The target was an archaeal nucleoside 2-deoxyribosyltransferase, a member of an enzyme family that transfers deoxyribose between nucleobases.

Target sequence: MADMGCRHKIYLSGPLFSAGEIAWGRELSSFLRERLANAGVQVIWPYELSINQLEPEEIFGENLRALDRCDLMVAILDGPLVDDGTAWEIGRFFLQGKKVLGIRTDIRKAGESERSRVNLMIEFSCLSISSNIDELYSELERQLD

The site was largely helical. Its nonpolar surface included Phe60, Trp88, Gly91, Phe94, Leu95, Leu120, Met121 and Phe124, and its polar residues included Glu57, Asp84, Arg92 and the loop residues Glu112 and Asn119. The starting design, a minibinder of 63 residues, addressed this surface with two helices.

Starting sequence: GNREFIQRLLRRADEDFEARAKQLEEDADDLGLTKDEIRAGVKPVVQAYVSEMEAILRLARSS

Predicted starting complex, target first:
Amino acid sequence: MADMGCRHKIYLSGPLFSAGEIAWGRELSSFLRERLANAGVQVIWPYELSINQLEPEEIFGENLRALDRCDLMVAILDGPLVDDGTAWEIGRFFLQGKKVLGIRTDIRKAGESERSRVNLMIEFSCLSISSNIDELYSELERQLD
Amino acid sequence: GNREFIQRLLRRADEDFEARAKQLEEDADDLGLTKDEIRAGVKPVVQAYVSEMEAILRLARSS
Repeated sequence: MADMGCRHKIYLSGPLFSAGEIAWGRELSSFLRERLANAGVQVIWPYELSINQLEPEEIFGENLRALDRCDLMVAILDGPLVDDGTAWEIGRFFLQGKKVLGIRTDIRKAGESERSRVNLMIEFSCLSISSNIDELYSELERQLD
Repeated sequence: GNREFIQRLLRRADEDFEARAKQLEEDADDLGLTKDEIRAGVKPVVQAYVSEMEAILRLARSS
């Protein structure tokens, strides 16, 4: 009851398989929480959803519940290829009509053409794809009331 | 349930998605598709992918 004042819930999607991926996700989630602390915005980072206490199948179910109760997504698109779990989550948001803000700091191309840094399905499922945190935050501010 | 079987289904779904993404990129270049036309082509492919992945992951959860 007391926690019902949240105006937006942001799901932070991204791979969580390596120390580097976890460190990056932690840095980004912390940055967003600090900048949005007084804006009535909650950041949901699935790494924190009791991941070590659940079987892999249960982890997916917990992430799905968290995903569906969020109204915005920030998606980390770094990697030689965009992570398949992240891609699925982006697709789900896109089909639900929810906004996805991508961030790709990786300079390697993950798309097949000269004009795409990522797979075309991912590119057009995202409202925007930023190259750094400052660009991402500027776009996020535009999308918040 | 059978974890190897689930992994094979997930890999196939990802491969199909990537193949369809590559085909759409080729069509977009060949035909000079607008952004709206590309988005229209993306939607059914994303729908198929999301639905297939959801079904696979529900299978994994129930086993």

All structures and binding effects described here were computed rather than measured, and may be mistaken. Each design was made from, and compared with, the best one up to that point, termed the parent.

## Design 1: I38K/L57A

The substitutions I38K/L57A sharply lowered predicted affinity. In the parent, binder Ile38 lay against target Leu120 and Phe124, while Leu57, farther along the second helix, met target Phe60. The variant could not be placed reliably. A charge on a nonpolar patch and a shortened side chain were both plausible liabilities, but their effects could not be separated.

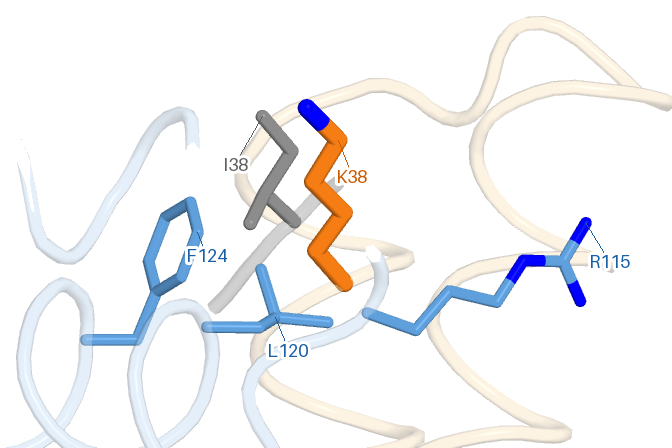
I38K beside target Arg115, Leu120 and Phe124, with the old side chain in gray, the new one in orange and target residues in blue. Here and below, any dashes link polar atoms that lie close in one sampled model; the text follows the consensus of the predictions, so the two can differ.

## Design 2: Y49P

The predicted effect of Y49P was strongly unfavorable for binding. Binder Tyr49 had rested on target Ala87 and Trp88, and no dependable binding mode emerged for its replacement. Proline removes the aromatic ring and lacks the amide hydrogen used in helical hydrogen bonding, so it probably disturbed the second helix as well.

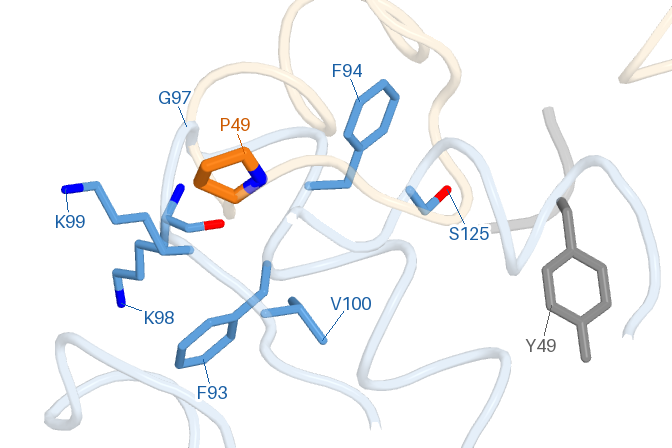
Y49P laid onto the parent's pose, with target residues including Phe93, Phe94 and Ser125.

## Design 3: V46A/A60H

For the V46A/A60H variant, computed affinity declined. Binder Val46 had contacted target Gly91, Phe94 and Leu95, whereas binder Ala60 had no consistent partner. Alanine may have left the space at position 46 underfilled, although the variant's placement was uncertain and a cost from the histidine could not be excluded.

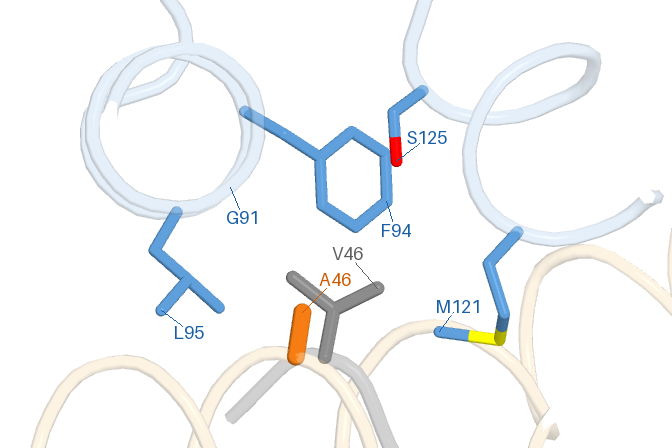
V46A with target Gly91, Phe94, Leu95, Met121 and Ser125.

## Design 4: F17H

Introducing F17H reduced the binder's predicted affinity. Phe17, on the binder's first helix, had lain against target Met121, a favorable pairing of an aromatic ring with a sulfur-containing side chain. The smaller, more polar histidine presumably suited this surface less well, but the model was too uncertain to show its contacts.

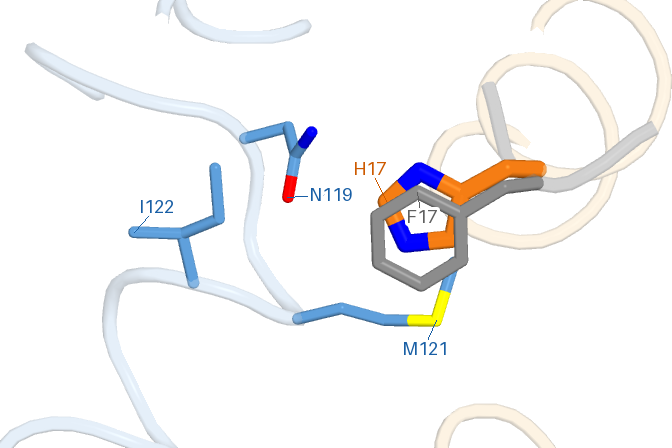
F17H near target Asn119, Met121 and Ile122.

## Design 5: Y49P/L57M

The combination Y49P/L57M was predicted to be highly unfavorable. It altered the binder residues facing target Ala87 and Trp88 and target Phe60, respectively, and gave no well-defined complex. Since Y49P alone had produced a large decline, the proline was a sufficient explanation, and little could be inferred about the methionine.

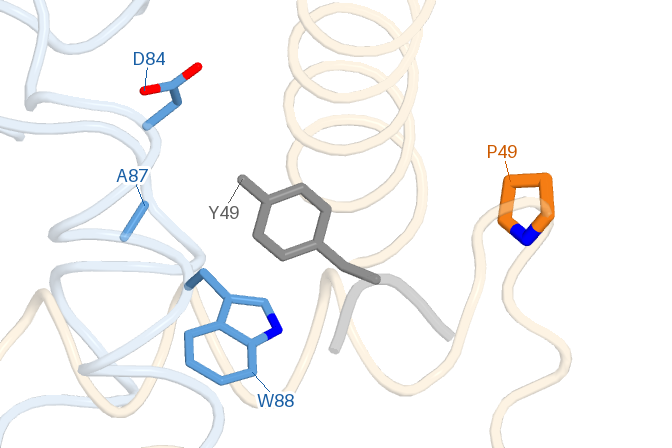
Y49P superimposed on the parent's pose, beside target Asp84, Ala87 and Trp88.

## Design 6: R39F/V50T

For R39F/V50T, modelled affinity fell. Binder Arg39 had only grazed target Phe94 and Phe124, but binder Val50 had sat against target Trp88, Gly91 and Leu95, with a backbone hydrogen bond to Trp88. Threonine resembles valine in shape but carries a hydroxyl that is costly to bury. This explanation remained tentative, because the substitutions came together and the variant had no reliable pose.

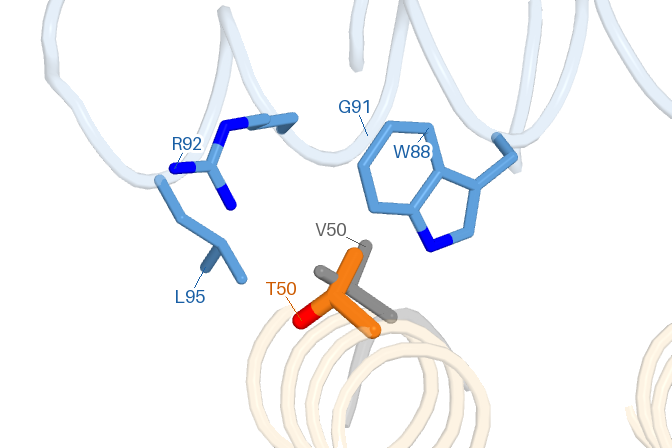
V50T with target Trp88, Gly91, Arg92 and Leu95.

## Design 7: Q47R/V50M

Together, Q47R/V50M greatly lowered expected affinity. Binder Gln47 and Val50 had both touched target Leu95, and the contacts of their replacements could not be established. Methionine may have been too long for the space over target Gly91, or arginine poorly suited to its nonpolar neighbor.

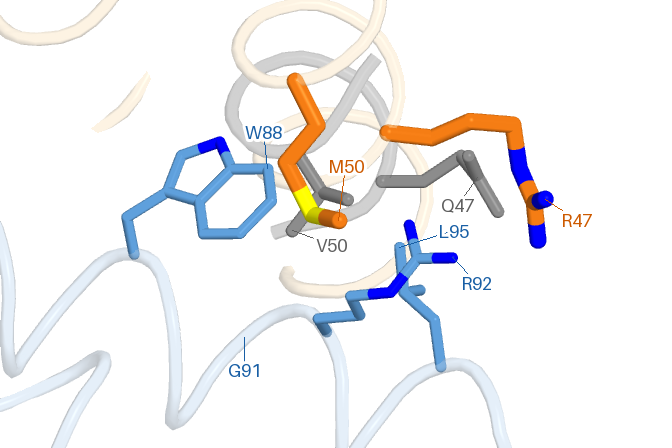
Q47R/V50M near target Trp88, Gly91, Arg92 and Leu95.

## Design 8: F17W/A21W

The computed effect of F17W/A21W on binding was unfavorable. Binder Phe17 and Ala21 had both met target Met121, with Ala21 also touching target Asn119. Tryptophans a helical turn apart could have crowded this part of the interface, although no trustworthy pose was available to confirm it.

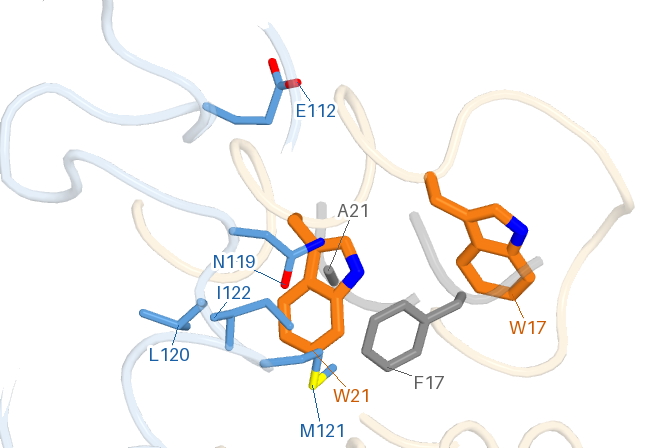
F17W/A21W laid onto the parent's pose, with target Glu112, Asn119, Leu120, Met121 and Ile122.

## Design 9: V46F

For the V46F variant, predicted affinity improved greatly, and this design became the parent. Binder Phe46 kept the valine's contacts with target Gly91, Phe94 and Leu95 and extended to Met121 and Ser125. The ring probably filled room left beside Gly91, which has no side chain, a reading consistent with the decline of the design containing V46A.

Other contacts shifted too. Binder Phe17 gained target Ala87, and binder Glu18 came against the similarly charged target Asp84. Binder Leu24 drew away from target Leu120 and Met121, and binder Tyr49 from target Ala87.

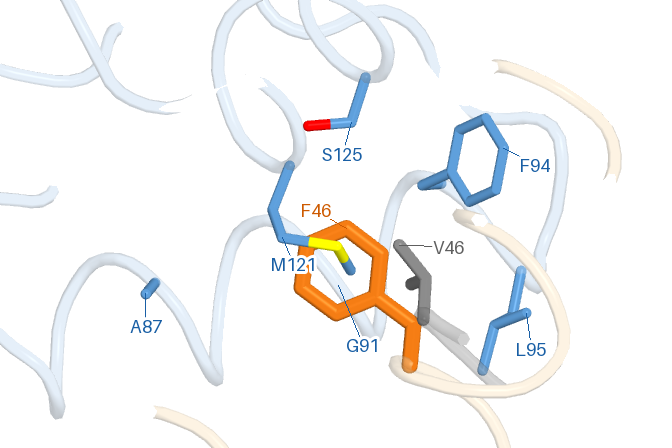
V46F among target Ala87, Gly91, Phe94, Leu95, Met121 and Ser125.

## Design 10: E25I

The substitution E25I markedly lowered computed affinity. In the new parent, binder Glu25 formed hydrogen bonds to the backbone of target Glu112, Ser113 and Leu120. Isoleucine touched target Arg117 and Leu120 but could accept no such bonds with its side chain. Nonpolar contact apparently could not replace this polar anchor, even with a new contact between binder Leu57 and target Gly61.

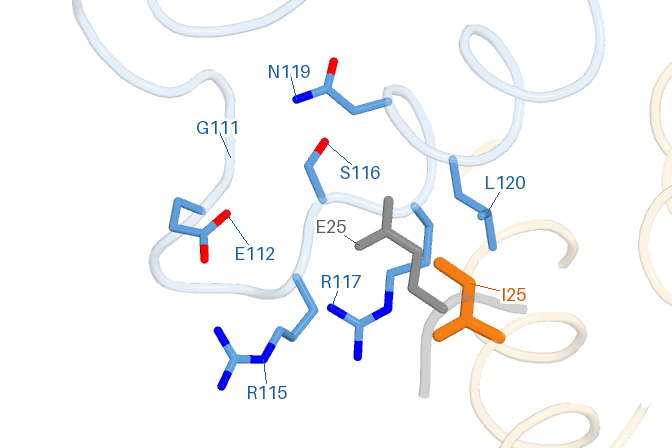
E25I with target residues including Glu112, Arg117, Asn119 and Leu120.

## Design 11: R39Y

The predicted effect of R39Y was roughly neutral, and the parent was retained. Binder Arg39 had leaned on target Phe124, whereas tyrosine met target Phe94 instead. Exchanging one aromatic partner for another seemed to bring no net benefit.

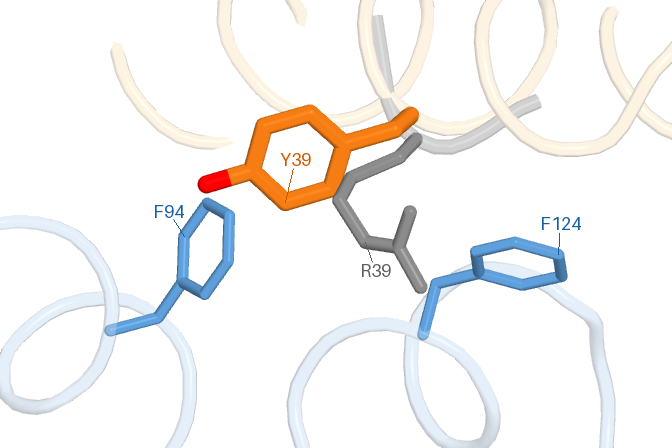
R39Y beside target Phe94 and Phe124.

## Design 12: F46Y/V50K

For F46Y/V50K, expected affinity declined steeply. Binder Phe46 had occupied the nonpolar patch around target Gly91, and binder Val50 had contacted target Gly91, Arg92 and Leu95. The variant had no convincing placement. Burial of the tyrosine hydroxyl, or a lysine charge near target Arg92, could each have contributed.

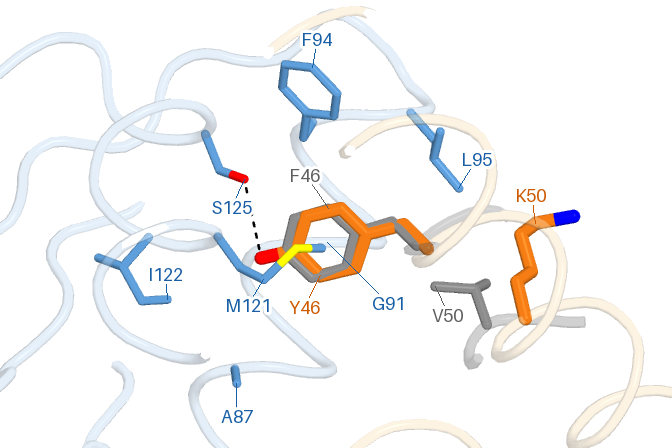
F46Y/V50K with target residues including Gly91, Phe94, Leu95 and Met121.

## Design 13: A21R

Introducing A21R lowered modelled affinity substantially. Binder Ala21 had touched target Met121; arginine kept that contact, reached target Asn119 and formed a salt bridge with target Glu112. These contacts did not explain the decline. Crowding or the cost of partly burying a charge was possible, and crowding would also fit the design containing A21W.

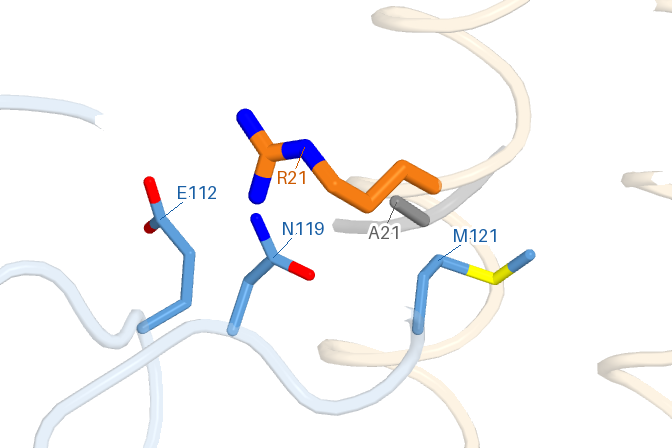
A21R near target Glu112, Asn119 and Met121.

## Design 14: E54M

E54M was computed to be about neutral for binding and was not carried forward. Binder Glu54 had formed a salt bridge with target Arg92, whereas methionine lay against target Leu64 and Trp88. Elsewhere, binder Glu18 lost its packing against target Asp84, and binder Glu25 its hydrogen bond to the target Leu120 backbone. The gains and losses appeared to cancel.

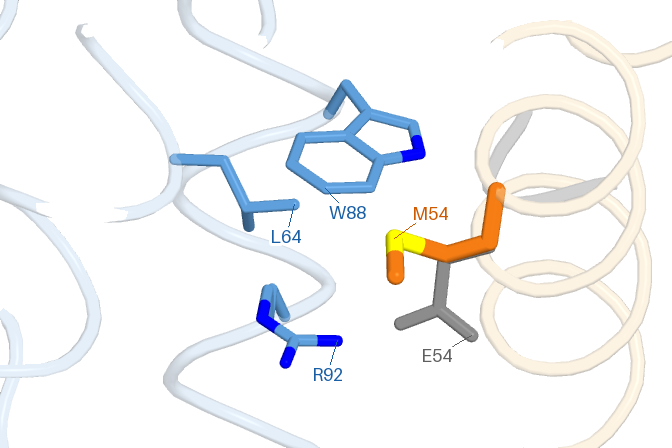
E54M with target Leu64, Trp88 and Arg92.

## Design 15: Y49L

For the Y49L variant, predicted affinity decreased. Leucine preserved contact with target Trp88 but lost the hydrogen bond from binder Tyr49 to the target Asp84 backbone, and binder Glu18 no longer packed against Asp84. Because leucine suits a helix, the result suggested that the tyrosine side chain itself mattered, beyond any backbone damage caused by proline.

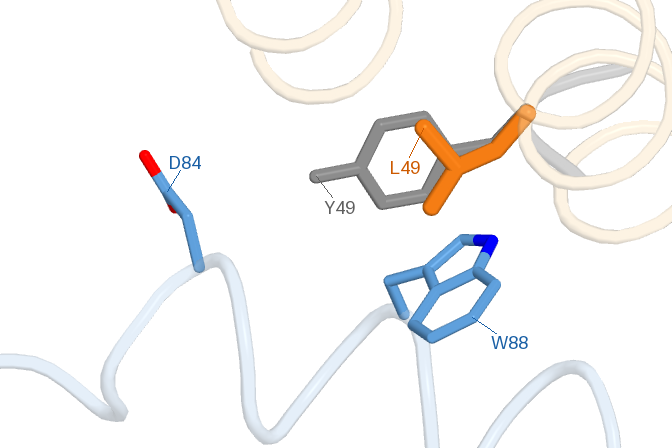
Y49L beside target Asp84 and Trp88.

## Design 16: L24I

The substitution L24I severely reduced predicted affinity. Binder Leu24 made only marginal contact with target Leu120 and Met121, and the variant could not be positioned with confidence, so contacts did not account for the result. Isoleucine branches closer to the backbone and may have disturbed the first helix or its packing against the second.

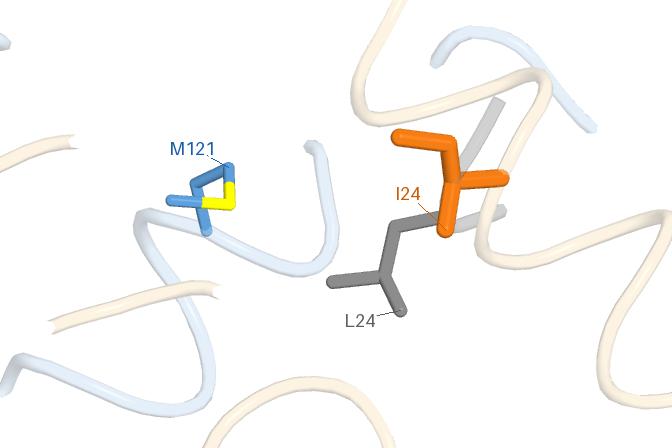
L24I superimposed on the parent's pose, near target Met121.

## Design 17: F17S/K22M

The modelled effect of F17S/K22M was strongly unfavorable. Binder Phe17 had covered target Ala87 and Met121, while binder Lys22 scarcely reached target Glu112. Loss of the ring was the likelier cause, in keeping with F17H, but neither substitution was tested alone and the variant's binding mode was unresolved.

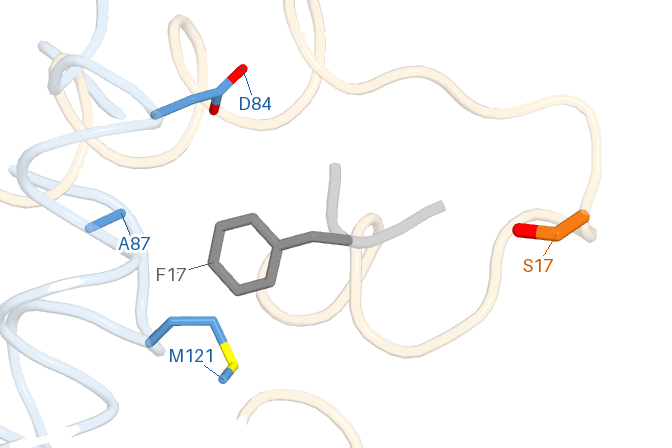
F17S laid onto the parent's pose, with target Asp84, Ala87 and Met121.

## Design 18: M53V/L57M

For M53V/L57M, computed affinity improved, and both substitutions were kept. Binder Val53 maintained the methionine's contacts with target Phe60 and Trp88, while binder Met57 retained target Phe60 and also reached target Glu57. Target Trp88 gained a backbone hydrogen bond with binder Tyr49 and packing from binder Glu54, although binder Ala21 lost target Met121. The paired change may have seated this end of the helix better, but neither substitution could be credited alone.

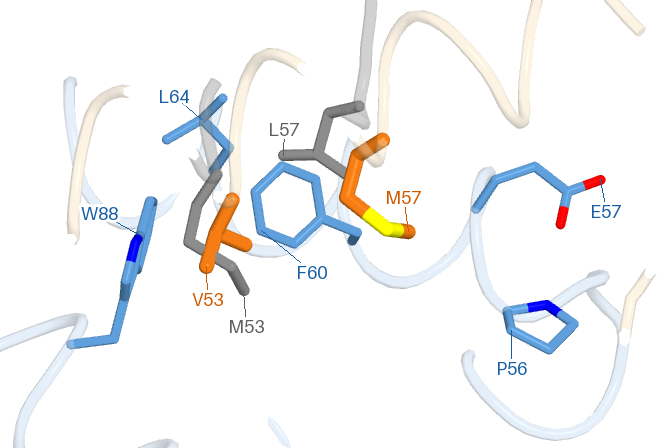
M53V/L57M with target Pro56, Glu57, Phe60, Leu64 and Trp88.

## Preferences of the target

The best design overall was V46F/M53V/L57M, which was predicted to bind far better than the start and had a confidently modelled interface.

Final sequence: GNREFIQRLLRRADEDFEARAKQLEEDADDLGLTKDEIRAGVKPVFQAYVSEVEAIMRLARSS

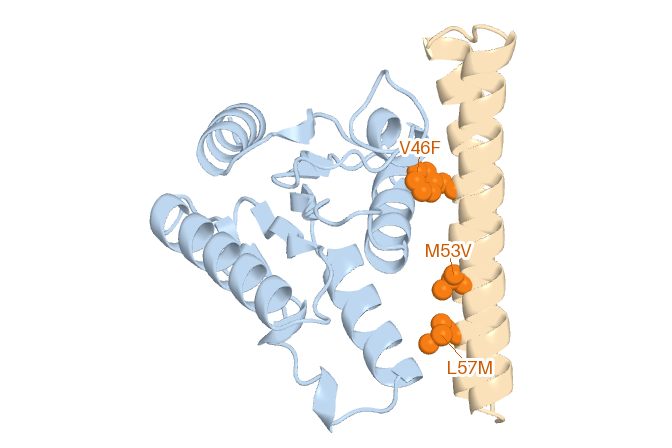
The final complex, with the target in pale blue, the binder in pale orange and the side chains of V46F/M53V/L57M as orange spheres.

The predictions favored a binder with a nonpolar center and specific polar anchors. The clearest preference was for phenylalanine at binder position 46, spanning target Gly91, Phe94, Leu95 and Met121. Single substitutions also supported binder Phe17 against target Met121, binder Tyr49 against target Trp88 and the Asp84 backbone, and binder Glu25 as a hydrogen-bond acceptor for the target backbone at Glu112 and Leu120. Paired substitutions gave less direct support to binder Ile38 against target Leu120 and Phe124, a compact Val50 over target Gly91, and Val53 with Met57 against target Phe60. Binder positions 39 and 54 each tolerated an alternative without gain.

The predictions disfavored proline within the second helix, polar or charged replacements on the nonpolar face, bulky side chains at binder position 21 and isoleucine in place of binder Leu24. They favored filling available nonpolar space while preserving hydrogen bonds to the target backbone, and an added salt bridge did not by itself ensure a better design.